Substitutions in a Minibinder Against a Salvia B3 Domain-Containing Protein-Like Protein

The target was a B3 domain-containing protein-like protein from Salvia, possibly a single domain of it.

Target sequence: MASDDGALTYHRLPSFVKVFSAVRNMDELRLPPEWVALHGGDLPFQCKLVMSNGTRWTVRNLRIASGCHFHVGWPEFRRDIELEHGDKLTFTLVDVGTFHVKRYKTGPAGHEGVISNIG

Starting sequence of the 71-residue minibinder: MTKEEFKKKVREVLKEKDEDILIALEDALNNKELAEDLARKLSSQGDVYAKLLGFKDGEELVKFLKEAAKQ

Modelled complex:
């Protein structure tokens, strides 16, 4: 289906990674400030999250003193894909205001030990 | 570089910079799909993360993560 050229072009698009937190991210997701500084200037008020199966969600880009956030629409996205604490999400800006999202479930319980200082 | 050396380097370099990338990079050591996606995305954002982690460029980081995930 997609060519290797398409995959390489895709990975050159602006992107960022977030780890979903059931404590912080139930109602919004803050975009990384460094990413926003480099690529966020042209983001429209309404953005789209799309997944590989073609499902789409509209989320609103809220710009406030604490930064840029996906806010309105984010809980619907979260609920619909049943995000769990620790899930990894990669966001790739594939068109104006449109992010292709990939979700990776939290690995085996041993990965939570990586946050500990026991090396 | 071993997986353990990589984990140690990631924590030293990224601990206060970007916890999400730190967690994702460590998870990528045991998840081939995440490793490929993350490594290519990080390398395409310039070589900043790769050089911070001690790699020559993003391509070396990509090769490392893909090989580590096979083990």

All structures and binding effects described here came from calculation, and none from experiment.

1. Changing binder aspartate 20 to phenylalanine made predicted binding far weaker. In helix 2, Asp20 had rested against the target's Lys18 and Val19 and formed a salt bridge with Lys18, which an uncharged ring cannot do. The variant could not be placed reliably on the target, and the starting design was kept.

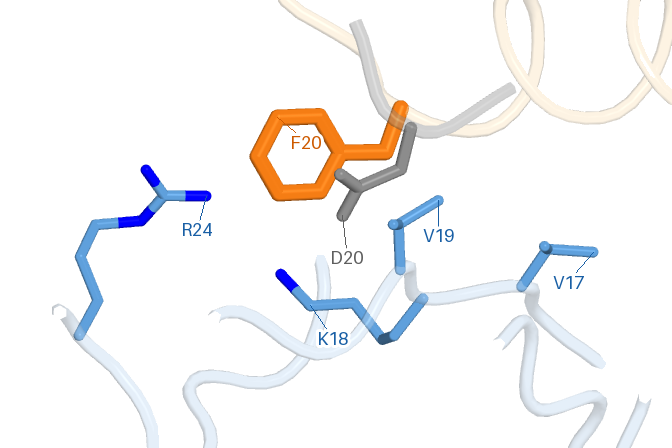
Aspartate 20 to phenylalanine, laid onto the earlier design's pose near target Lys18 and Val19, with the old side chain gray, the new one orange and target residues blue. Throughout, dashed lines are the polar contacts of just the one model drawn; some don't hold up in repeat predictions, and the text doesn't count them.

2. A variant combining aspartate 20 to asparagine with glutamate 26 to lysine ranked worse and was set aside. Its position on the target was uncertain. Asparagine keeps the size of aspartate but lacks the charge that paired with target Lys18, while Glu26 had made no consistent contact. The missing salt bridge is a plausible cause, although the second substitution may have contributed.

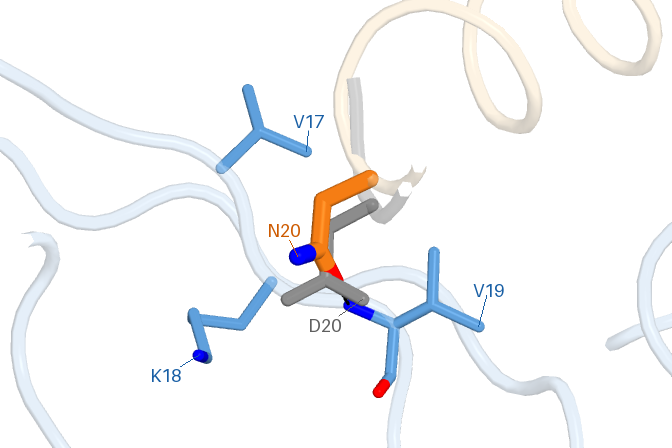
Aspartate 20 to asparagine, with target Val17, Lys18 and Val19.

3. Substituting lysine 41 to threonine, in helix 3, gave a predicted gain. The lysine had lain against target Ser15 and Thr90 and hydrogen-bonded to Thr92. The shorter threonine hydrogen-bonded to Ser15 and touched Phe16, perhaps letting the helix sit closer to that strand. As the binder shifted, its Asp20 gained a hydrogen bond to the backbone of target Val19, and its Arg40 reached Tyr10 and Thr92, although its Ser44 lost a bond to the His11 backbone. This variant became the best design so far.

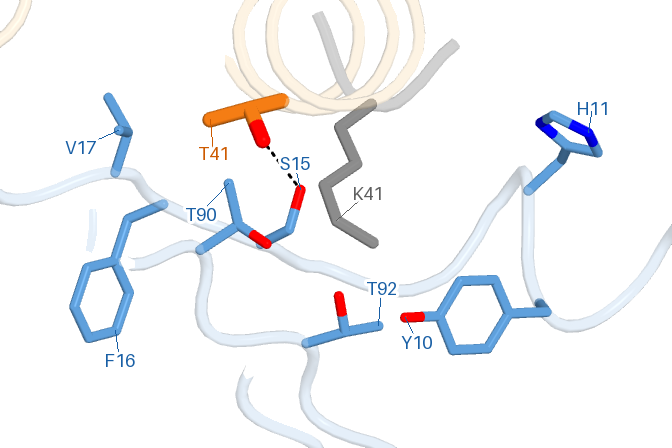
Lysine 41 to threonine, with target Ser15, Phe16, Thr90 and Thr92.

4. Lysine 32 to proline left predicted binding about the same. Neither residue made lasting contact with the target, and proline, often disruptive within a helix, appeared to be tolerated here in helix 3. The substitution was not retained.

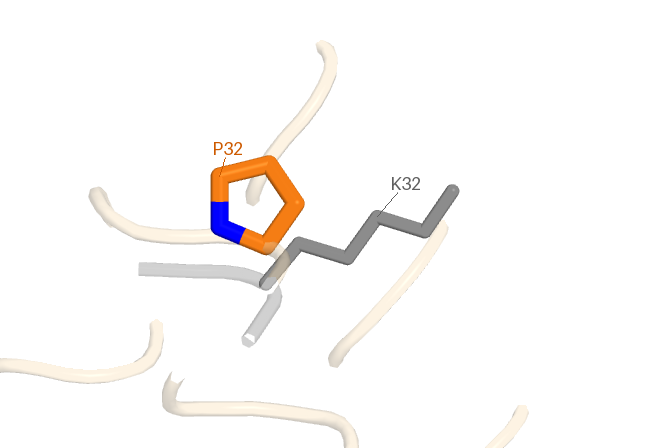
Lysine 32 to proline, with no target residue near enough to be drawn.

5. Isoleucine 23 to glutamine, together with alanine 24 to tyrosine, was strongly disfavored by the calculation. These helix 2 residues had made nonpolar contacts with the target, Ile23 with Val19 and Ala24 with Val17, and the variant had no dependable binding mode. Either the polar amide or the bulky ring could have spoiled that fit. Both were discarded.

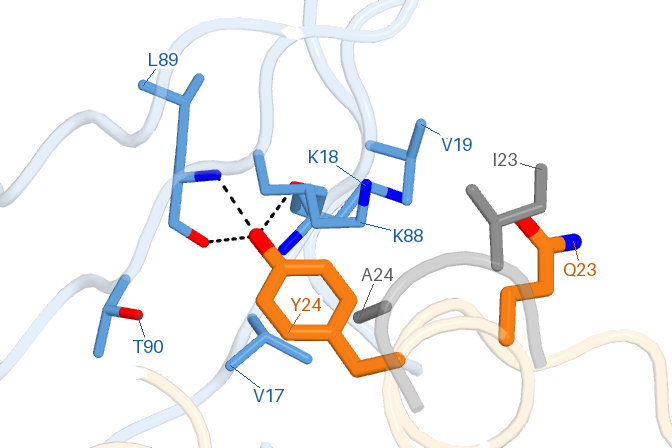
Isoleucine 23 to glutamine and alanine 24 to tyrosine, with target Val17, Lys18 and Val19.

6. With serine 44 to phenylalanine, the design was less likely to bind, by the model. The serine, in helix 3, had hydrogen-bonded to the backbone of target Ser15. The ring instead lay along the loop of Arg12, Leu13 and Pro14, and binder Leu34 lost touch with target Lys88. The new packing apparently did not make up for the hydroxyl's bond, so the serine stayed.

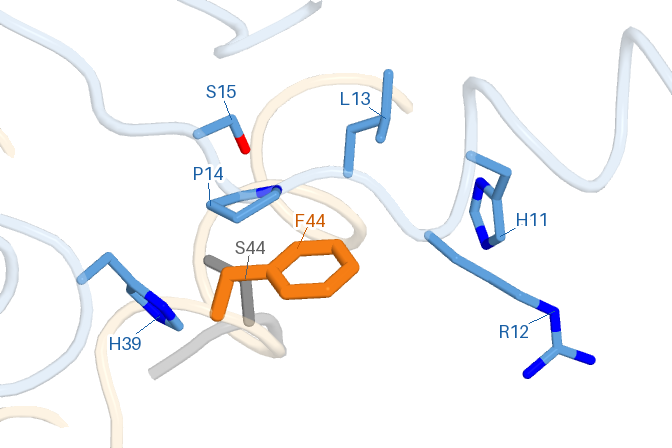
Serine 44 to phenylalanine, with target Arg12, Leu13, Pro14 and Ser15.

7. A large predicted loss followed leucine 34 to threonine and arginine 40 to lysine. Binder Leu34 had packed against target Lys88 and Tyr104, while Arg40 had touched Tyr10 and His11 and hydrogen-bonded to Ser15 and Thr92. Threonine offers less nonpolar surface than leucine, and lysine has fewer hydrogen-bond donors than arginine. With no trustworthy pose for the variant, the cause remained unclear, and neither substitution was kept.

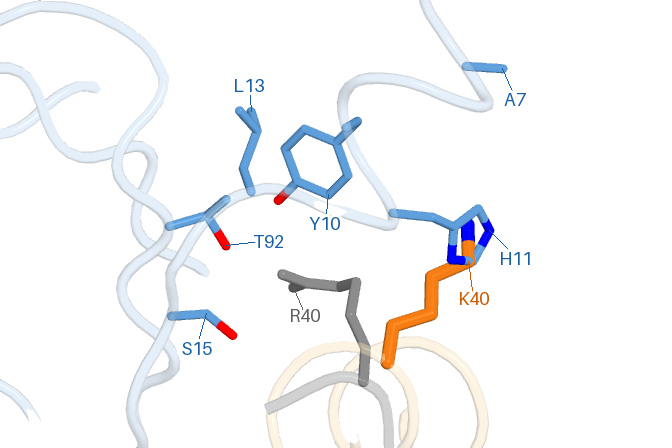
Arginine 40 to lysine, laid onto the earlier design's pose near target Tyr10, His11, Ser15 and Thr92.

8. Glutamate 33 to tyrosine ranked better. The glutamate, in helix 3, had only grazed target Tyr104, whereas the tyrosine settled against Val114 in a target loop. An aromatic ring probably suits that nonpolar side chain better than a carboxylate does. Tyr33 joined Thr41 in the best design so far.

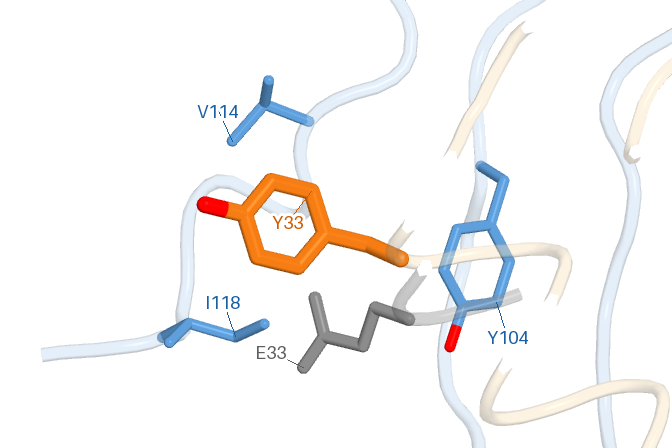
Glutamate 33 to tyrosine, with target Tyr104, Val114 and Ile118.

9. Predicted binding was weaker after leucine 42 to phenylalanine. Neither side chain engaged the target, so the effect was presumably indirect, perhaps through the packing of helix 3. Binder Arg40 lost its hydrogen bond to target Ser15 and came near the like charge of Lys102, and binder Leu34 parted from target Lys88. Binder Ala24 did gain contact with target Val17, but the variant was dropped.

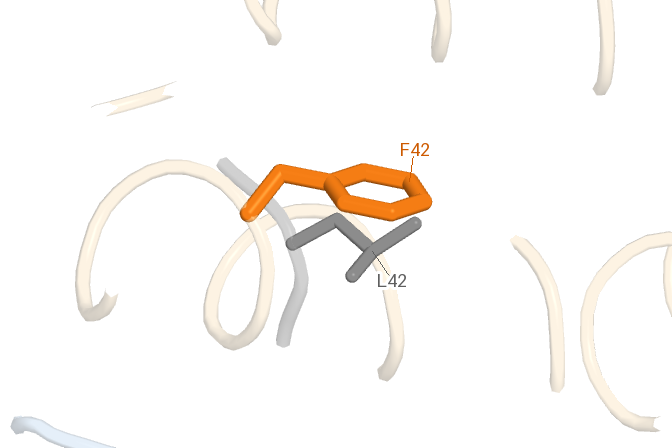
Leucine 42 to phenylalanine, with no target residue within drawing range.

10. Lysine 32 to valine, paired with arginine 40 to asparagine, made predicted binding far stronger. Position 32 stayed clear of the target. Asn40 gave up the arginine's contacts with target Tyr10, His11, Ser15 and Thr92 and rested against Arg12. The binder moved so that its Ala24 and Thr41 packed on target Val17 and its Ser44 made a backbone hydrogen bond with His39, though its Gln45 lost a bond to the Ser15 backbone. Removing positive charges may have helped beside target Arg12 and Lys102, but neither substitution was tested alone. Both were carried into the best design so far.

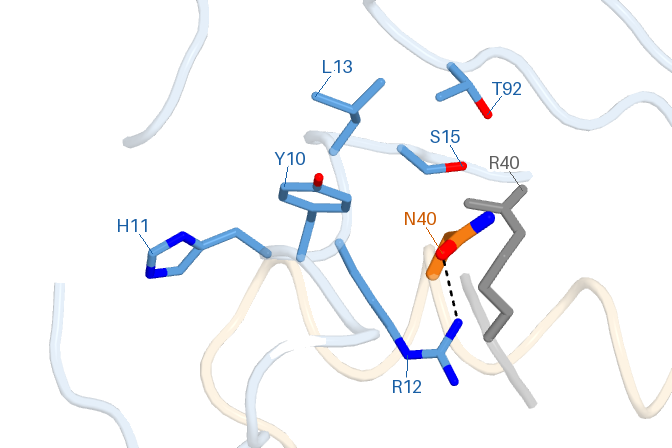
Arginine 40 to asparagine, with target Tyr10, His11, Arg12, Ser15 and Thr92.

11. Reverting threonine 41 to lysine ranked far worse. The lysine left target Phe16 and Val17 for its former partners Ser15, Thr90 and Thr92. The accompanying shift separated binder Ala24 from target Val17, broke the salt bridge from binder Asp37 to target Lys102, and moved the hydrogen bond of binder Ser44 from the Ser15 backbone to that of His11. The long side chain seemed to impose a poorer seating, and Thr41 was retained.

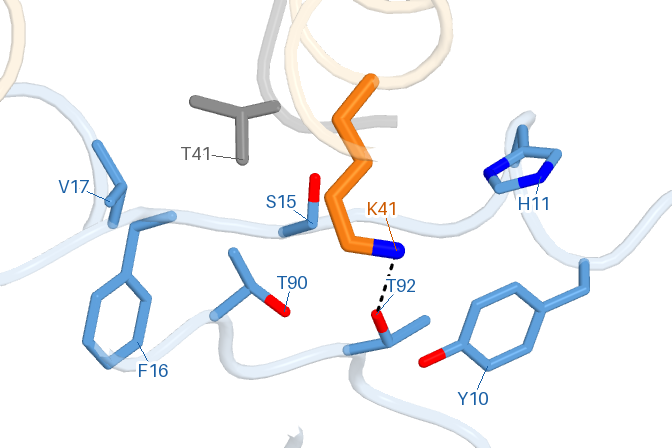
Threonine 41 to lysine, with target Ser15, Phe16, Val17, Thr90 and Thr92.

12. The calculation heavily disfavored tyrosine 33 to glutamate combined with leucine 42 to phenylalanine. Glu33 made a backbone hydrogen bond with target Tyr104 in place of the ring's packing on Val114, and Phe42 again made no steady contact. In the altered pose, binder Thr41 left target Phe16 and Val17, and binder Tyr49 lost its hydrogen bond to target Glu34. Glu33 and Phe42 had each been the poorer choice in single comparisons, so both probably contributed. The pair was rejected.

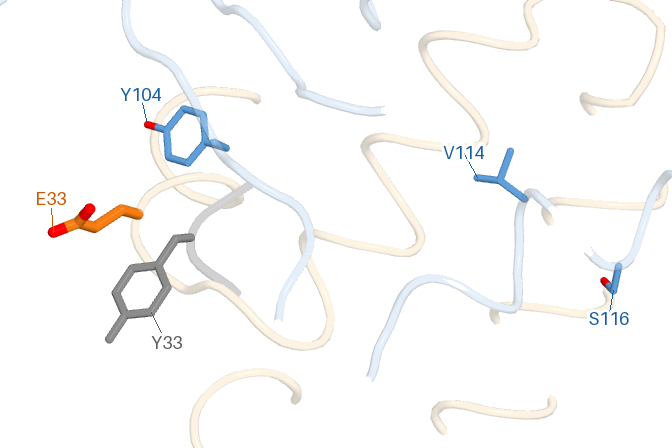
Tyrosine 33 to glutamate, with target Tyr104, Val114 and Ser116.

13. Serine 43 to leucine produced a large predicted loss and was not adopted. The serine, in helix 3, had only brushed target Arg12, and the leucine found no regular partner. Binder Tyr49, in helix 4, lost its bond to target Glu34, while binder Asp37 gained packing against target Lys102. These small changes do not readily explain so large an effect.

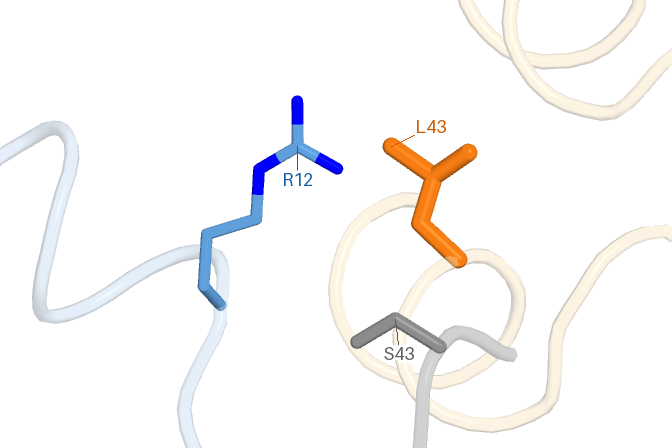
Serine 43 to leucine, with target Arg12.

14. When threonine 41 to lysine was combined with leucine 42 to phenylalanine, the design was far less likely to bind, by the model. Lys41 again traded target Phe16 and Val17 for Ser15, Thr90 and Thr92, and Phe42 stayed off the target. The binder shifted, its Ala24 and Leu38 both left target Val17, and its Asp37 lost the salt bridge to Lys102. The lysine alone had caused a large predicted loss and could account for this one. Neither substitution was carried forward.

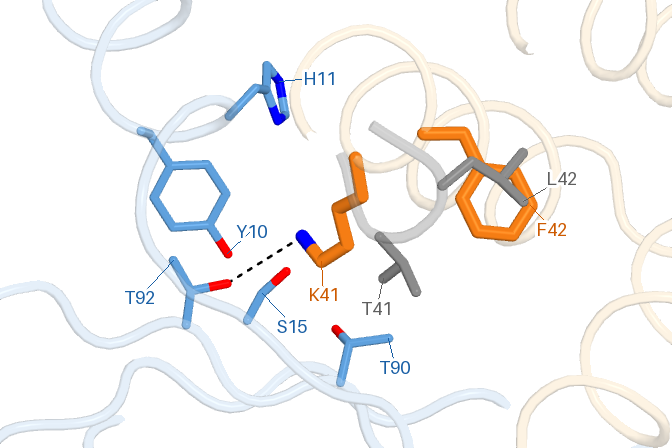
Threonine 41 to lysine and leucine 42 to phenylalanine, with the old binder laid onto the new pose near target Ser15, Thr90 and Thr92.

15. Aspartate 27 to methionine with tyrosine 33 to arginine ranked far worse. Met27, in helix 2, touched target Lys88 and Tyr104 but could not keep the aspartate's salt bridge to Lys88. Arg33 gave up target Val114 and scarcely reached Tyr104. The pose changed, and binder Asp37 lost its hydrogen bond to target Thr90 and its packing there and on Tyr104. Added positive charge probably suits this lysine-bearing surface poorly, though the two effects could not be separated. The variant was abandoned.

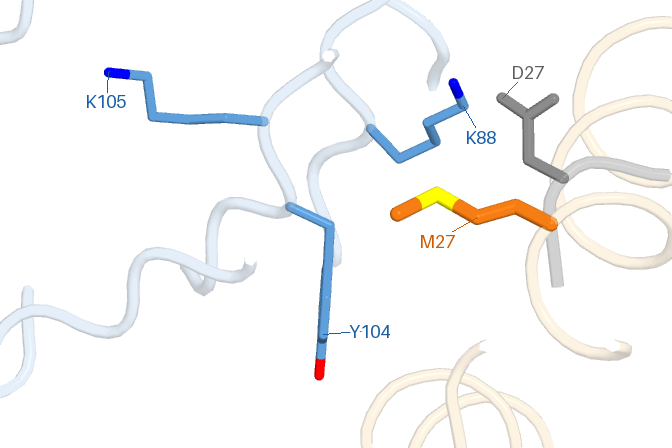
Aspartate 27 to methionine, with target Lys88, Tyr104 and Lys105.

16. Threonine 41 to tyrosine weakened predicted binding greatly. The ring kept contact with target Phe16 and Val17 and added Ser15, but the binder was displaced and its Tyr49 no longer bonded to target Glu34. Taken with the lysine variants, this suggested that the site suits a compact side chain, so the threonine remained.

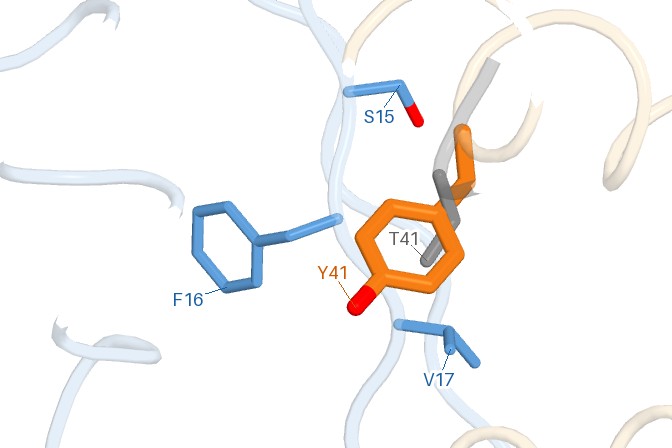
Threonine 41 to tyrosine, with target Ser15, Phe16 and Val17.

17. Isoleucine 23 to threonine and alanine 39 to glutamine together made little difference to the ranking. Threonine, branched like isoleucine, preserved the contact with target Val19, and binder position 39 had no stable target contact with either residue. The best design so far was left unchanged.

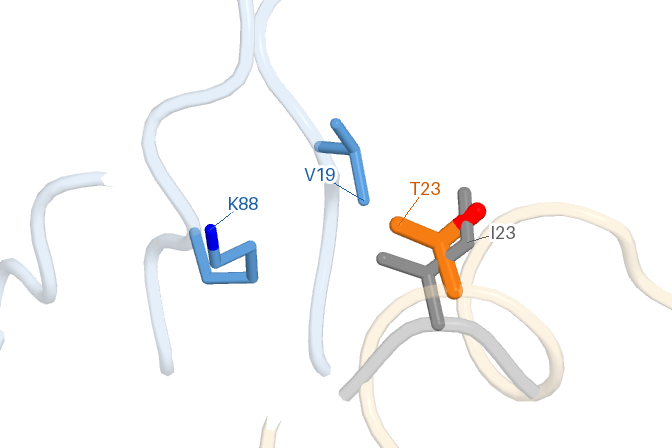
Isoleucine 23 to threonine, with target Val19 and Lys88.

18. Predicted binding was far weaker with leucine 34 to glutamine and serine 43 to histidine. Gln34 still lay against target Tyr104, while His43 lost the serine's slight contact with Arg12. The binder shifted, its Asp37 ceased to hydrogen-bond to target Thr90, and its Leu38 left Val17. A polar amide may suit the tyrosine ring less well than leucine, but enlarging position 43 had already been disfavored on its own. Neither substitution was kept.

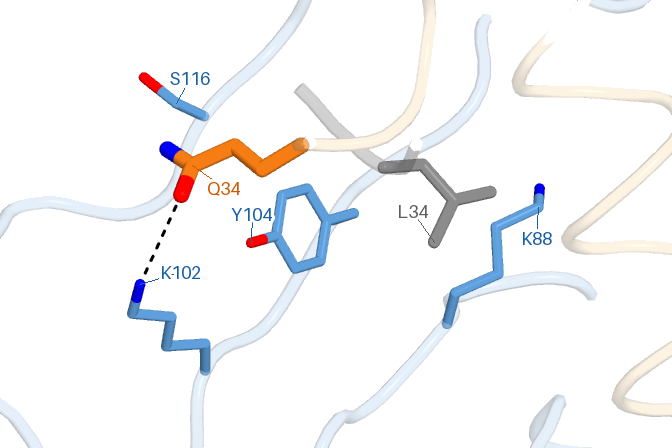
Leucine 34 to glutamine, with target Lys88, Lys102 and Tyr104.

The best design overall was variant 10, which carried lysine 32 to valine, glutamate 33 to tyrosine, arginine 40 to asparagine and lysine 41 to threonine. It ranked far better than the start, and its interface was predicted with confidence.

Final sequence: MTKEEFKKKVREVLKEKDEDILIALEDALNNVYLAEDLANTLSSQGDVYAKLLGFKDGEELVKFLKEAAKQ

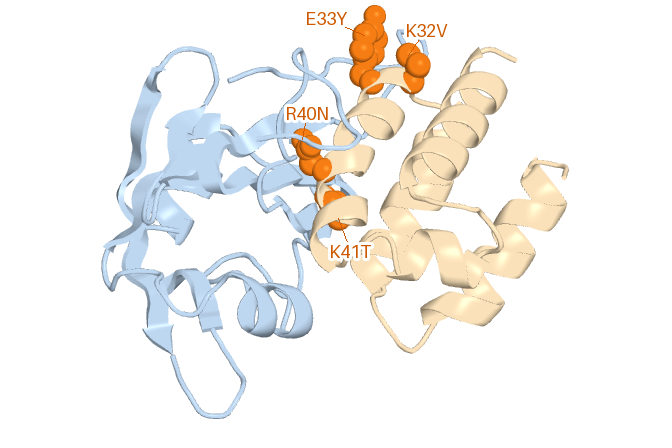
The final complex, with the target pale blue, the binder pale orange and the side chains that differ from the start as orange spheres.

The predictions favor a binder that lays helices 2 and 3 across the target's strands and meets their lysines with acidic side chains: Asp20 for Lys18, Asp27 for Lys88 and Asp37 for Lys102. Asp37, never itself substituted, also hydrogen-bonds to target Thr90 and Tyr104. Between these charges the model favors modest nonpolar surfaces, with binder Ala24 and Leu38 on target Val17, Leu34 on Tyr104, and isoleucine or perhaps threonine at position 23 on Val19.

The clearest single preferences are for a compact threonine at binder position 41 against target Phe16 and Val17, a tyrosine at 33 against Val114, and a serine at 44 bonding to the Ser15 backbone. Asparagine at 40, beside target Arg12, is favored at least in company with valine at 32, and binder Gln45 and Tyr49 extend the interface to target Leu38 and Glu34. The calculations argue against losing the helix 2 aspartates, placing long or bulky residues at 41 or 44, and enlarging Leu42 or Ser43, even though those two have little or no contact with the target.